# Changing a helical minibinder against an Archangiaceae acetyltransferase

The binder covered a surface of this Archangiaceae acetyltransferase where strands, helices and loops met, with aromatic and aliphatic side chains lying among charged ones. All structures and binding outcomes described here were computed, not measured.

Target sequence: MGEGAGAAGVDVIIRGARRSDALALYEIMSKPKVIWGTTVMPCTSELTAEKALGEENRHWFIATRARDGHVLGYLYLDWGHGRWRRIASLVMAIHDDAAGQGVGRMLLDKAIHVGFQYLDLQRIELEVYVDNPAAIHLYEKVGFVHEGTKRRNAIRDGVHVDGHMMAILKPLDG

Starting binder, 79 residues: MTDRELLEKLLADLEEERRKAKAELEALDDYLDANPPNEVPDPEITHQLEDIAFQMDIAISRLTMPINHIKDILAEMDQ

Predicted starting complex, target first:
Amino acid sequence: MGEGAGAAGVDVIIRGARRSDALALYEIMSKPKVIWGTTVMPCTSELTAEKALGEENRHWFIATRARDGHVLGYLYLDWGHGRWRRIASLVMAIHDDAAGQGVGRMLLDKAIHVGFQYLDLQRIELEVYVDNPAAIHLYEKVGFVHEGTKRRNAIRDGVHVDGHMMAILKPLDG
Amino acid sequence: MTDRELLEKLLADLEEERRKAKAELEALDDYLDANPPNEVPDPEITHQLEDIAFQMDIAISRLTMPINHIKDILAEMDQ
Repeated sequence: MGEGAGAAGVDVIIRGARRSDALALYEIMSKPKVIWGTTVMPCTSELTAEKALGEENRHWFIATRARDGHVLGYLYLDWGHGRWRRIASLVMAIHDDAAGQGVGRMLLDKAIHVGFQYLDLQRIELEVYVDNPAAIHLYEKVGFVHEGTKRRNAIRDGVHVDGHMMAILKPLDG
Repeated sequence: MTDRELLEKLLADLEEERRKAKAELEALDDYLDANPPNEVPDPEITHQLEDIAFQMDIAISRLTMPINHIKDILAEMDQ
């Protein structure tokens, strides 16, 4: 995933999700690089994407091309219950055609800011496959810290793959 | 009034406030869907409306947090 600014004449806007995003989310989830890199089960239909949009403990960030609203990627924070209500899990995907344009960094920066400043979170965590160095480097640059590795975390293309657990903590102020 | 009765009332009131906020956001989202930035005279107004919707979405998430906390307490009381 690249970190460059938007291409000449292309601005990216981060907005909340709408019910009408279901088709775009399904399309992104269907792309080969997204399927390869996702640590959650990809949506198999627009209906499944609609259900994902309706999850109550979830806050979405949608990256769009400013000139026409075309969806370039998404990120969501799933926060926990009870003792874990100040903790969220992060999932992000970038449209294969939008890769390398800095969209992932923009989504992460916005989600971390909103999560810590407005959603009362103290910790945001994620899982990333060990053989995805571009994503790992991006998360490290944003401030995520490696906390451990789950062995045989998933089966991908018929083969076991390990996953890193990473987290970022709200800075202590005072 | 018992603690349970208070929690049930707070839950009902907060769920109603969230329902109203979701309905308002849905109406704004419907307007934005019908008026994408490449089909309006001034797309900067569209982006301002998107920012308003973004803030409304945050407010809904902030309502969801105490709702879920109350539900967790009530579930524990039922054990």

The binder's second helix made most of the contacts, helped by its first helix and the connecting loop. Each step changed the baseline, the best design so far, and was compared with it.

## Step 1: N38D/D51E

Binder loop residue N38 shared a backbone hydrogen bond with target R67 and touched target D68, while D51 had no steady partner. The model found binding about as likely, so the baseline stayed. D38 lost the hydrogen bond, and E51 reached target M1.

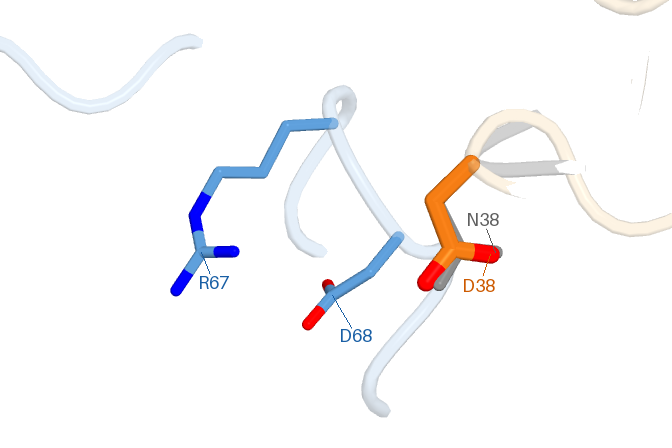
N38D beside target R67 and D68, with the old side chain gray, the new orange and target residues blue. Throughout, dashed lines are the polar contacts of just the one model drawn; only those that persist from model to model count as bonds in the text.

## Step 2: I45R/D57Q/S61T

On the binder's second helix, I45 had no lasting contact, D57 touched target H59, and S61 hydrogen-bonded to that histidine beside target W79. Predicted binding became more likely, making this the baseline. R45 stayed free, Q57 bonded to the backbone of target A17, and T61 kept its bond while reaching target L119. Threonine's extra methyl may suit this hydrophobic patch, though no change was isolated.

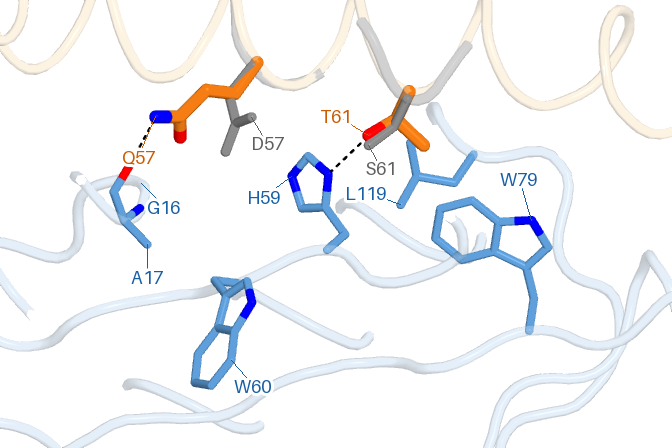
D57Q/S61T near target G16, A17, H59, W79 and L119.

## Step 3: Q48E/D51E/A59E

None of these second-helix residues held a steady target contact. By the model, the variant was more likely to bind, and it became the baseline. Only E51 grazed the target, at M1, so contacts did not explain the gain. Added negative charge may have complemented the site's arginines from a distance.

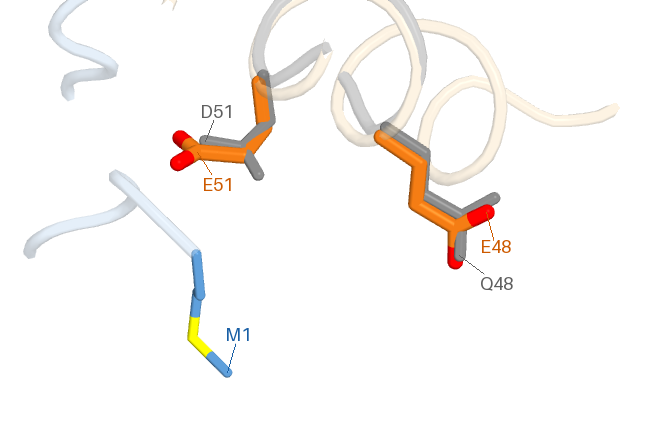
D51E and Q48E with target M1.

## Step 4: R62E/N68D

Binder R62 hydrogen-bonded to the backbone of target Y118, and N68 to target N57. The prediction hardly moved, and the baseline stood. Both bonds disappeared and D68 approached the like-charged target E56, suggesting that neither bond was essential.

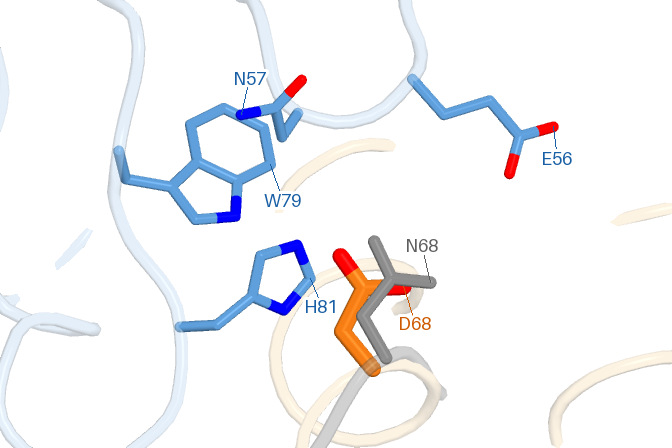
N68D among target E56, N57, W79 and H81.

## Step 5: D33L/I58M

D33, on the binder's first helix, formed a salt bridge with target R18 and a hydrogen bond with target S20. Binder I58 rested against target V114 and Y118. The model judged binding far less likely, and the pair was dropped. L33 lost both polar links, while M58 kept the same neighbors. Leucine may have suited the polar patch poorly, or flexible methionine may have fitted less snugly than isoleucine.

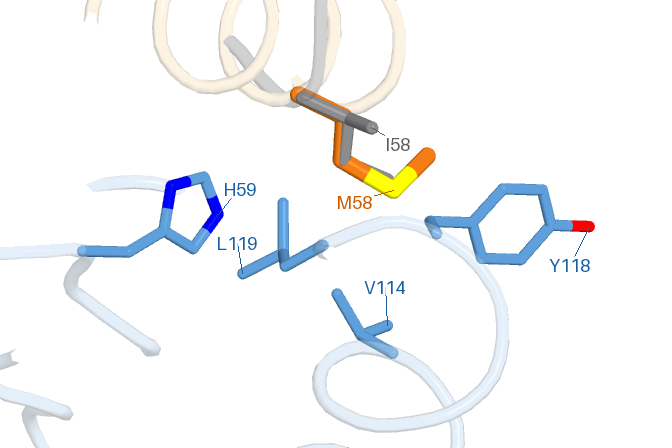
I58M against target H59, V114, Y118 and L119.

## Step 6: D29W/P37L/D72N

Binder D29 lay against target R18, P37 against the target's R67–G69 loop, and D72 bonded to target H81. Modelled binding became less likely, so the baseline remained. W29 still touched the arginine, but L37 retained only target D68, and N72 lost its bond. Removing proline may have loosened the binder's loop.

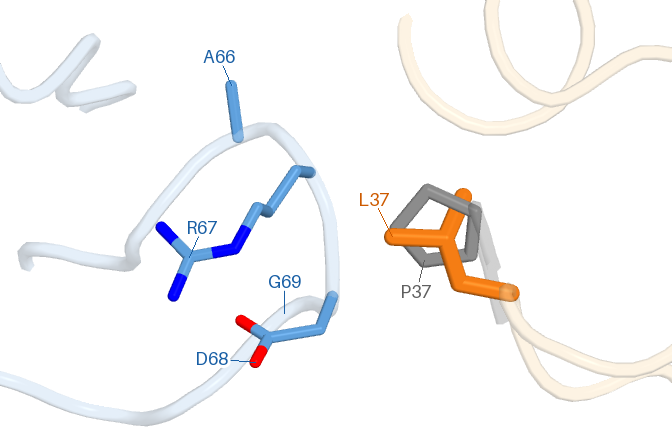
P37L beside target A66, R67, D68 and G69.

## Step 7: D33N/E51Y/R62K

Binder D33 held target R18 and S20, E51 brushed target M1, and R62 bonded to target Y118's backbone. This variant was predicted less likely to bind and was discarded. N33 kept the serine bond without the salt bridge, Y51 leaned on the methionine, and K62 lost its bond. Removing two acids may have weakened attraction to the target's arginines.

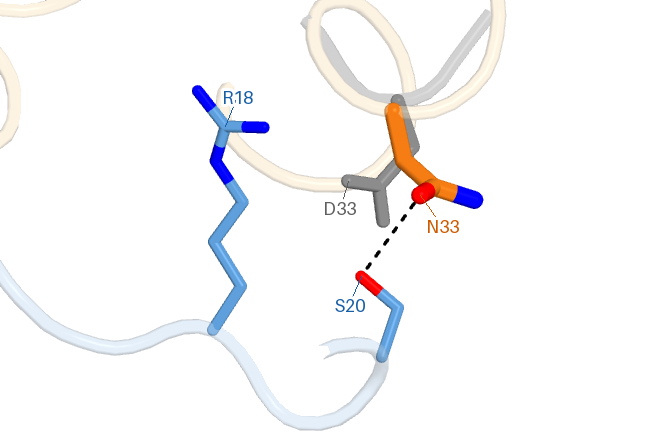
D33N with target R18 and S20.

## Step 8: H47Y/H69R

Binder H47 touched target I13 and bonded to target A66's backbone, while H69 lay against target R85. The computed likelihood of binding fell, leaving the baseline in place. Y47 preserved the histidine's contacts, but R69 brought positive charge beside the target arginine, making repulsion a plausible cause.

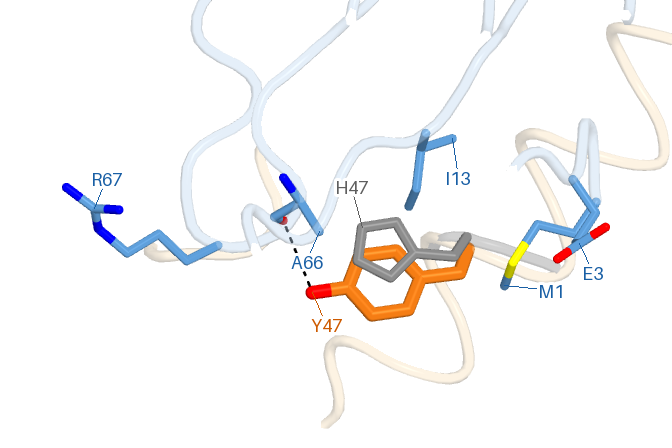
H47Y near target E3, I13, A66 and R67.

## Step 9: E50I/E51P

Binder E50 touched target R15 and formed a salt bridge with target R18, while E51 skimmed target M1. The model saw little difference, and the baseline stayed. I50 gave up the bridge, and P51 had no steady contact. The contacts did not explain why this, including a proline in a helix, was tolerated.

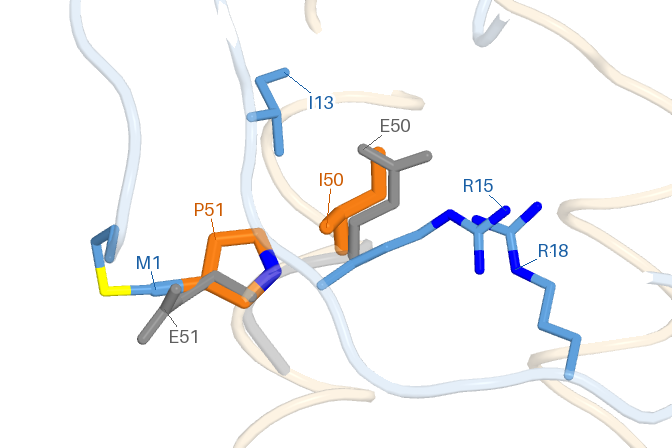
E50I/E51P near target M1, I13, R15 and R18.

## Step 10: E51Q/H69Y

Binder E51 lightly touched target M1, and H69 met target R85. Binding was about as likely by the model, so neither change was kept. Q51 bonded to target I14's backbone, and Y69 stayed against the arginine, where a neutral ring seemed acceptable.

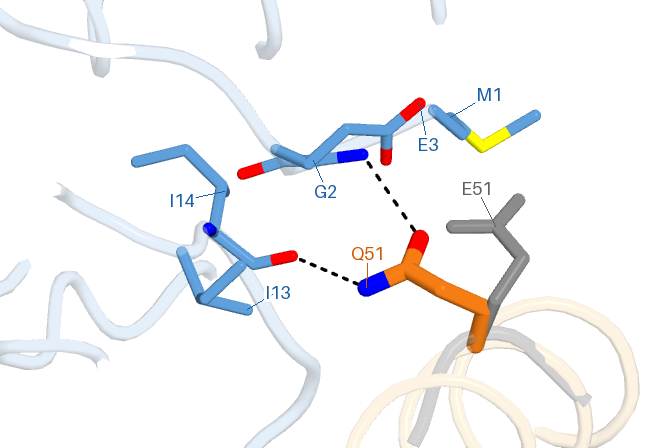
E51Q near target M1, G2, E3, I13 and I14.

## Step 11: R18M/I58V

The binder's R18 formed a salt bridge with target E56, and I58 sat against target V114 and Y118. The pair made predicted binding less likely and was set aside. M18 had no steady partner, and V58 only grazed its neighbors. Valine may have been too short to fill the hydrophobic patch.

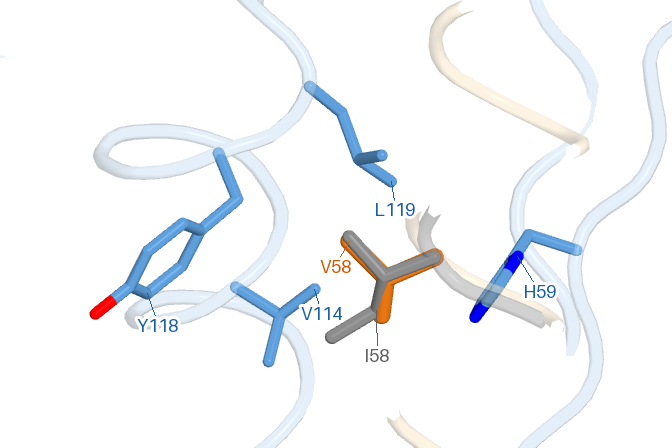
I58V facing target H59, V114, Y118 and L119.

## Step 12: D29Q/R62S/M65R

Binder D29 touched target R18, R62 bonded to target Y118, and M65 nestled against target W79 and L119. The model rated this design less likely to bind, and the baseline held. S62 kept its bond, while Q29 gained one to target A17's backbone and R65 to those of target R85 and L119. Placing charge among hydrophobic residues may have cost more than these bonds repaid.

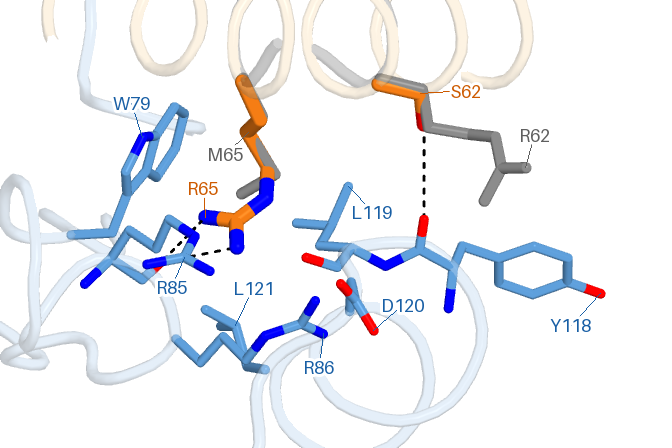
M65R/R62S near target W79, R85, Y118 and L119.

## Step 13: N38D/P66A

Binder N38 touched target D68, while P66, within the second helix, had no steady partner. Binding became more likely in the model, and this design became the baseline. The changed positions gained no contacts, but binder H69 now hydrogen-bonded to target R85. Proline disrupts helical hydrogen bonding, so alanine may have steadied this stretch, although N38D could also have contributed.

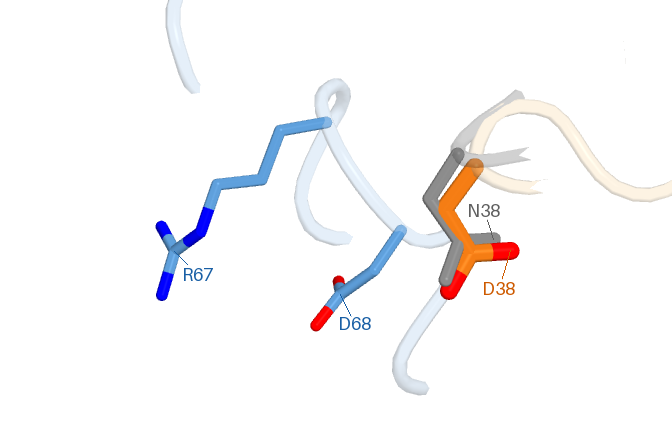
N38D beside target R67 and D68.

## Step 14: D33Y/F54Y/D72Q

Binder D33 held target R18 and S20, F54 sat among target R15, F61, K110 and V114, and D72 bonded to target G82's backbone. The predicted chance of binding dropped, and the changes were discarded. Y33 and Q72 lost their polar links, and Y54 lost the valine contact. Its added hydroxyl may have fitted the pocket poorly.

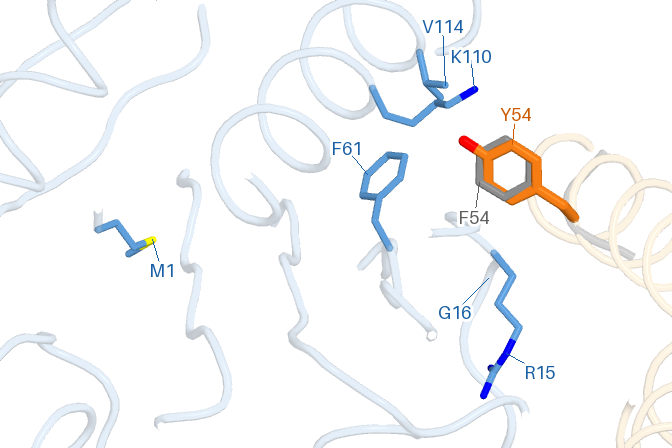
F54Y among target R15, F61, K110 and V114.

## Step 15: D33S/H47Y/N68D

Binder D33 engaged target R18 and S20, H47 met target I13 and A66, and N68 bonded to target N57. Modelled binding was essentially unchanged, so the baseline stayed. Y47 kept its contacts, D68 lost its bond, and the salt bridges from binder positions 18 and 33 both vanished. Neither bridge therefore appeared indispensable, and small, polar serine may have fitted where larger replacements did not.

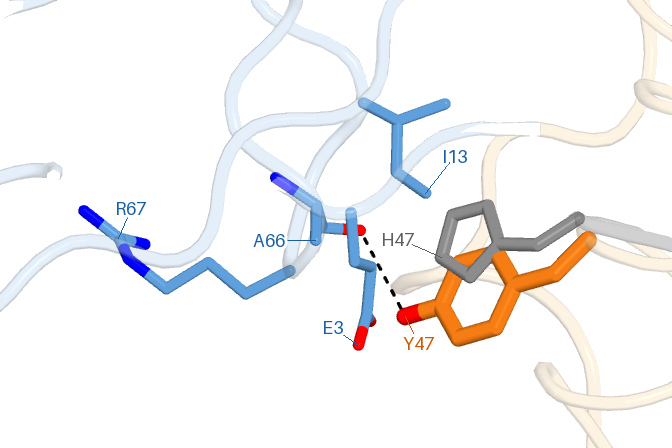
H47Y near target E3, I13, A66 and R67.

## Step 16: R18K/H47K/T61E

Binder R18 paired with target E56, H47 bonded to target A66, and T61 bonded to target H59 beside target W79 and L119. By the model, this variant was far less likely to bind, and it was dropped. K18 lost its partner, K47 traded its bond for a salt bridge with target E3, and E61 retained only the tryptophan. A charge in this hydrophobic patch may have unsettled the helix, since binder I58 also left target V114.

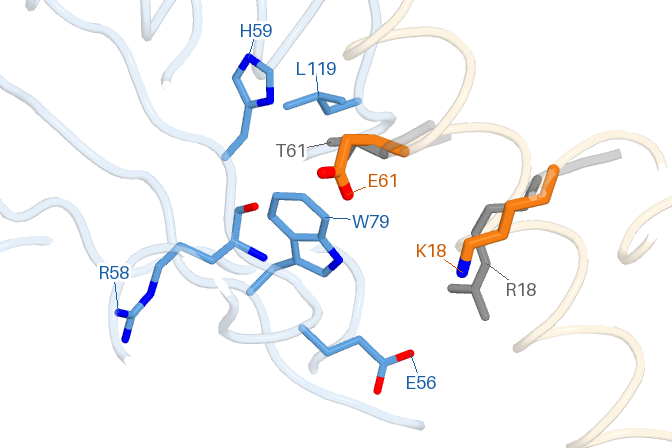
T61E and R18K near target E56, H59, W79 and L119.

## The final design

The best design came from step 13 and carried N38D/I45R/Q48E/D51E/D57Q/A59E/S61T/P66A. The model found it far more likely to bind than the start, with a confidently predicted interface.

Final sequence: MTDRELLEKLLADLEEERRKAKAELEALDDYLDANPPDEVPDPERTHELEEIAFQMQIEITRLTMAINHIKDILAEMDQ

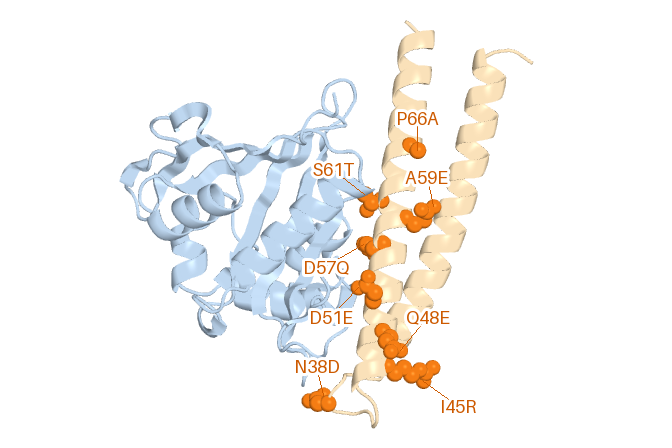
The final complex, with the target pale blue, the binder pale orange and changed side chains as orange spheres.

## What this target wants

The predictions favor a hydrophobic stripe on the binder's second helix: F54 against target F61 and V114, I58 against target V114 and Y118, and M65 against target W79 and L119. Within it, small, polar T61 bonded to target H59 while touching the hydrophobic patch.

Around this core, they favor an acidic or small polar residue at binder position 33, proline at 37, neutral rings at 47 and 69, aspartate at 72, and alanine over proline at 66. Extra acids on the second helix accompanied a gain, while several peripheral bonds proved dispensable.

The predictions argue against charge at binder positions 61 or 65, reshaping 54 or 58, bulk at 33, and positive charge facing target R85. Because changes always came in groups, each preference remains an inference.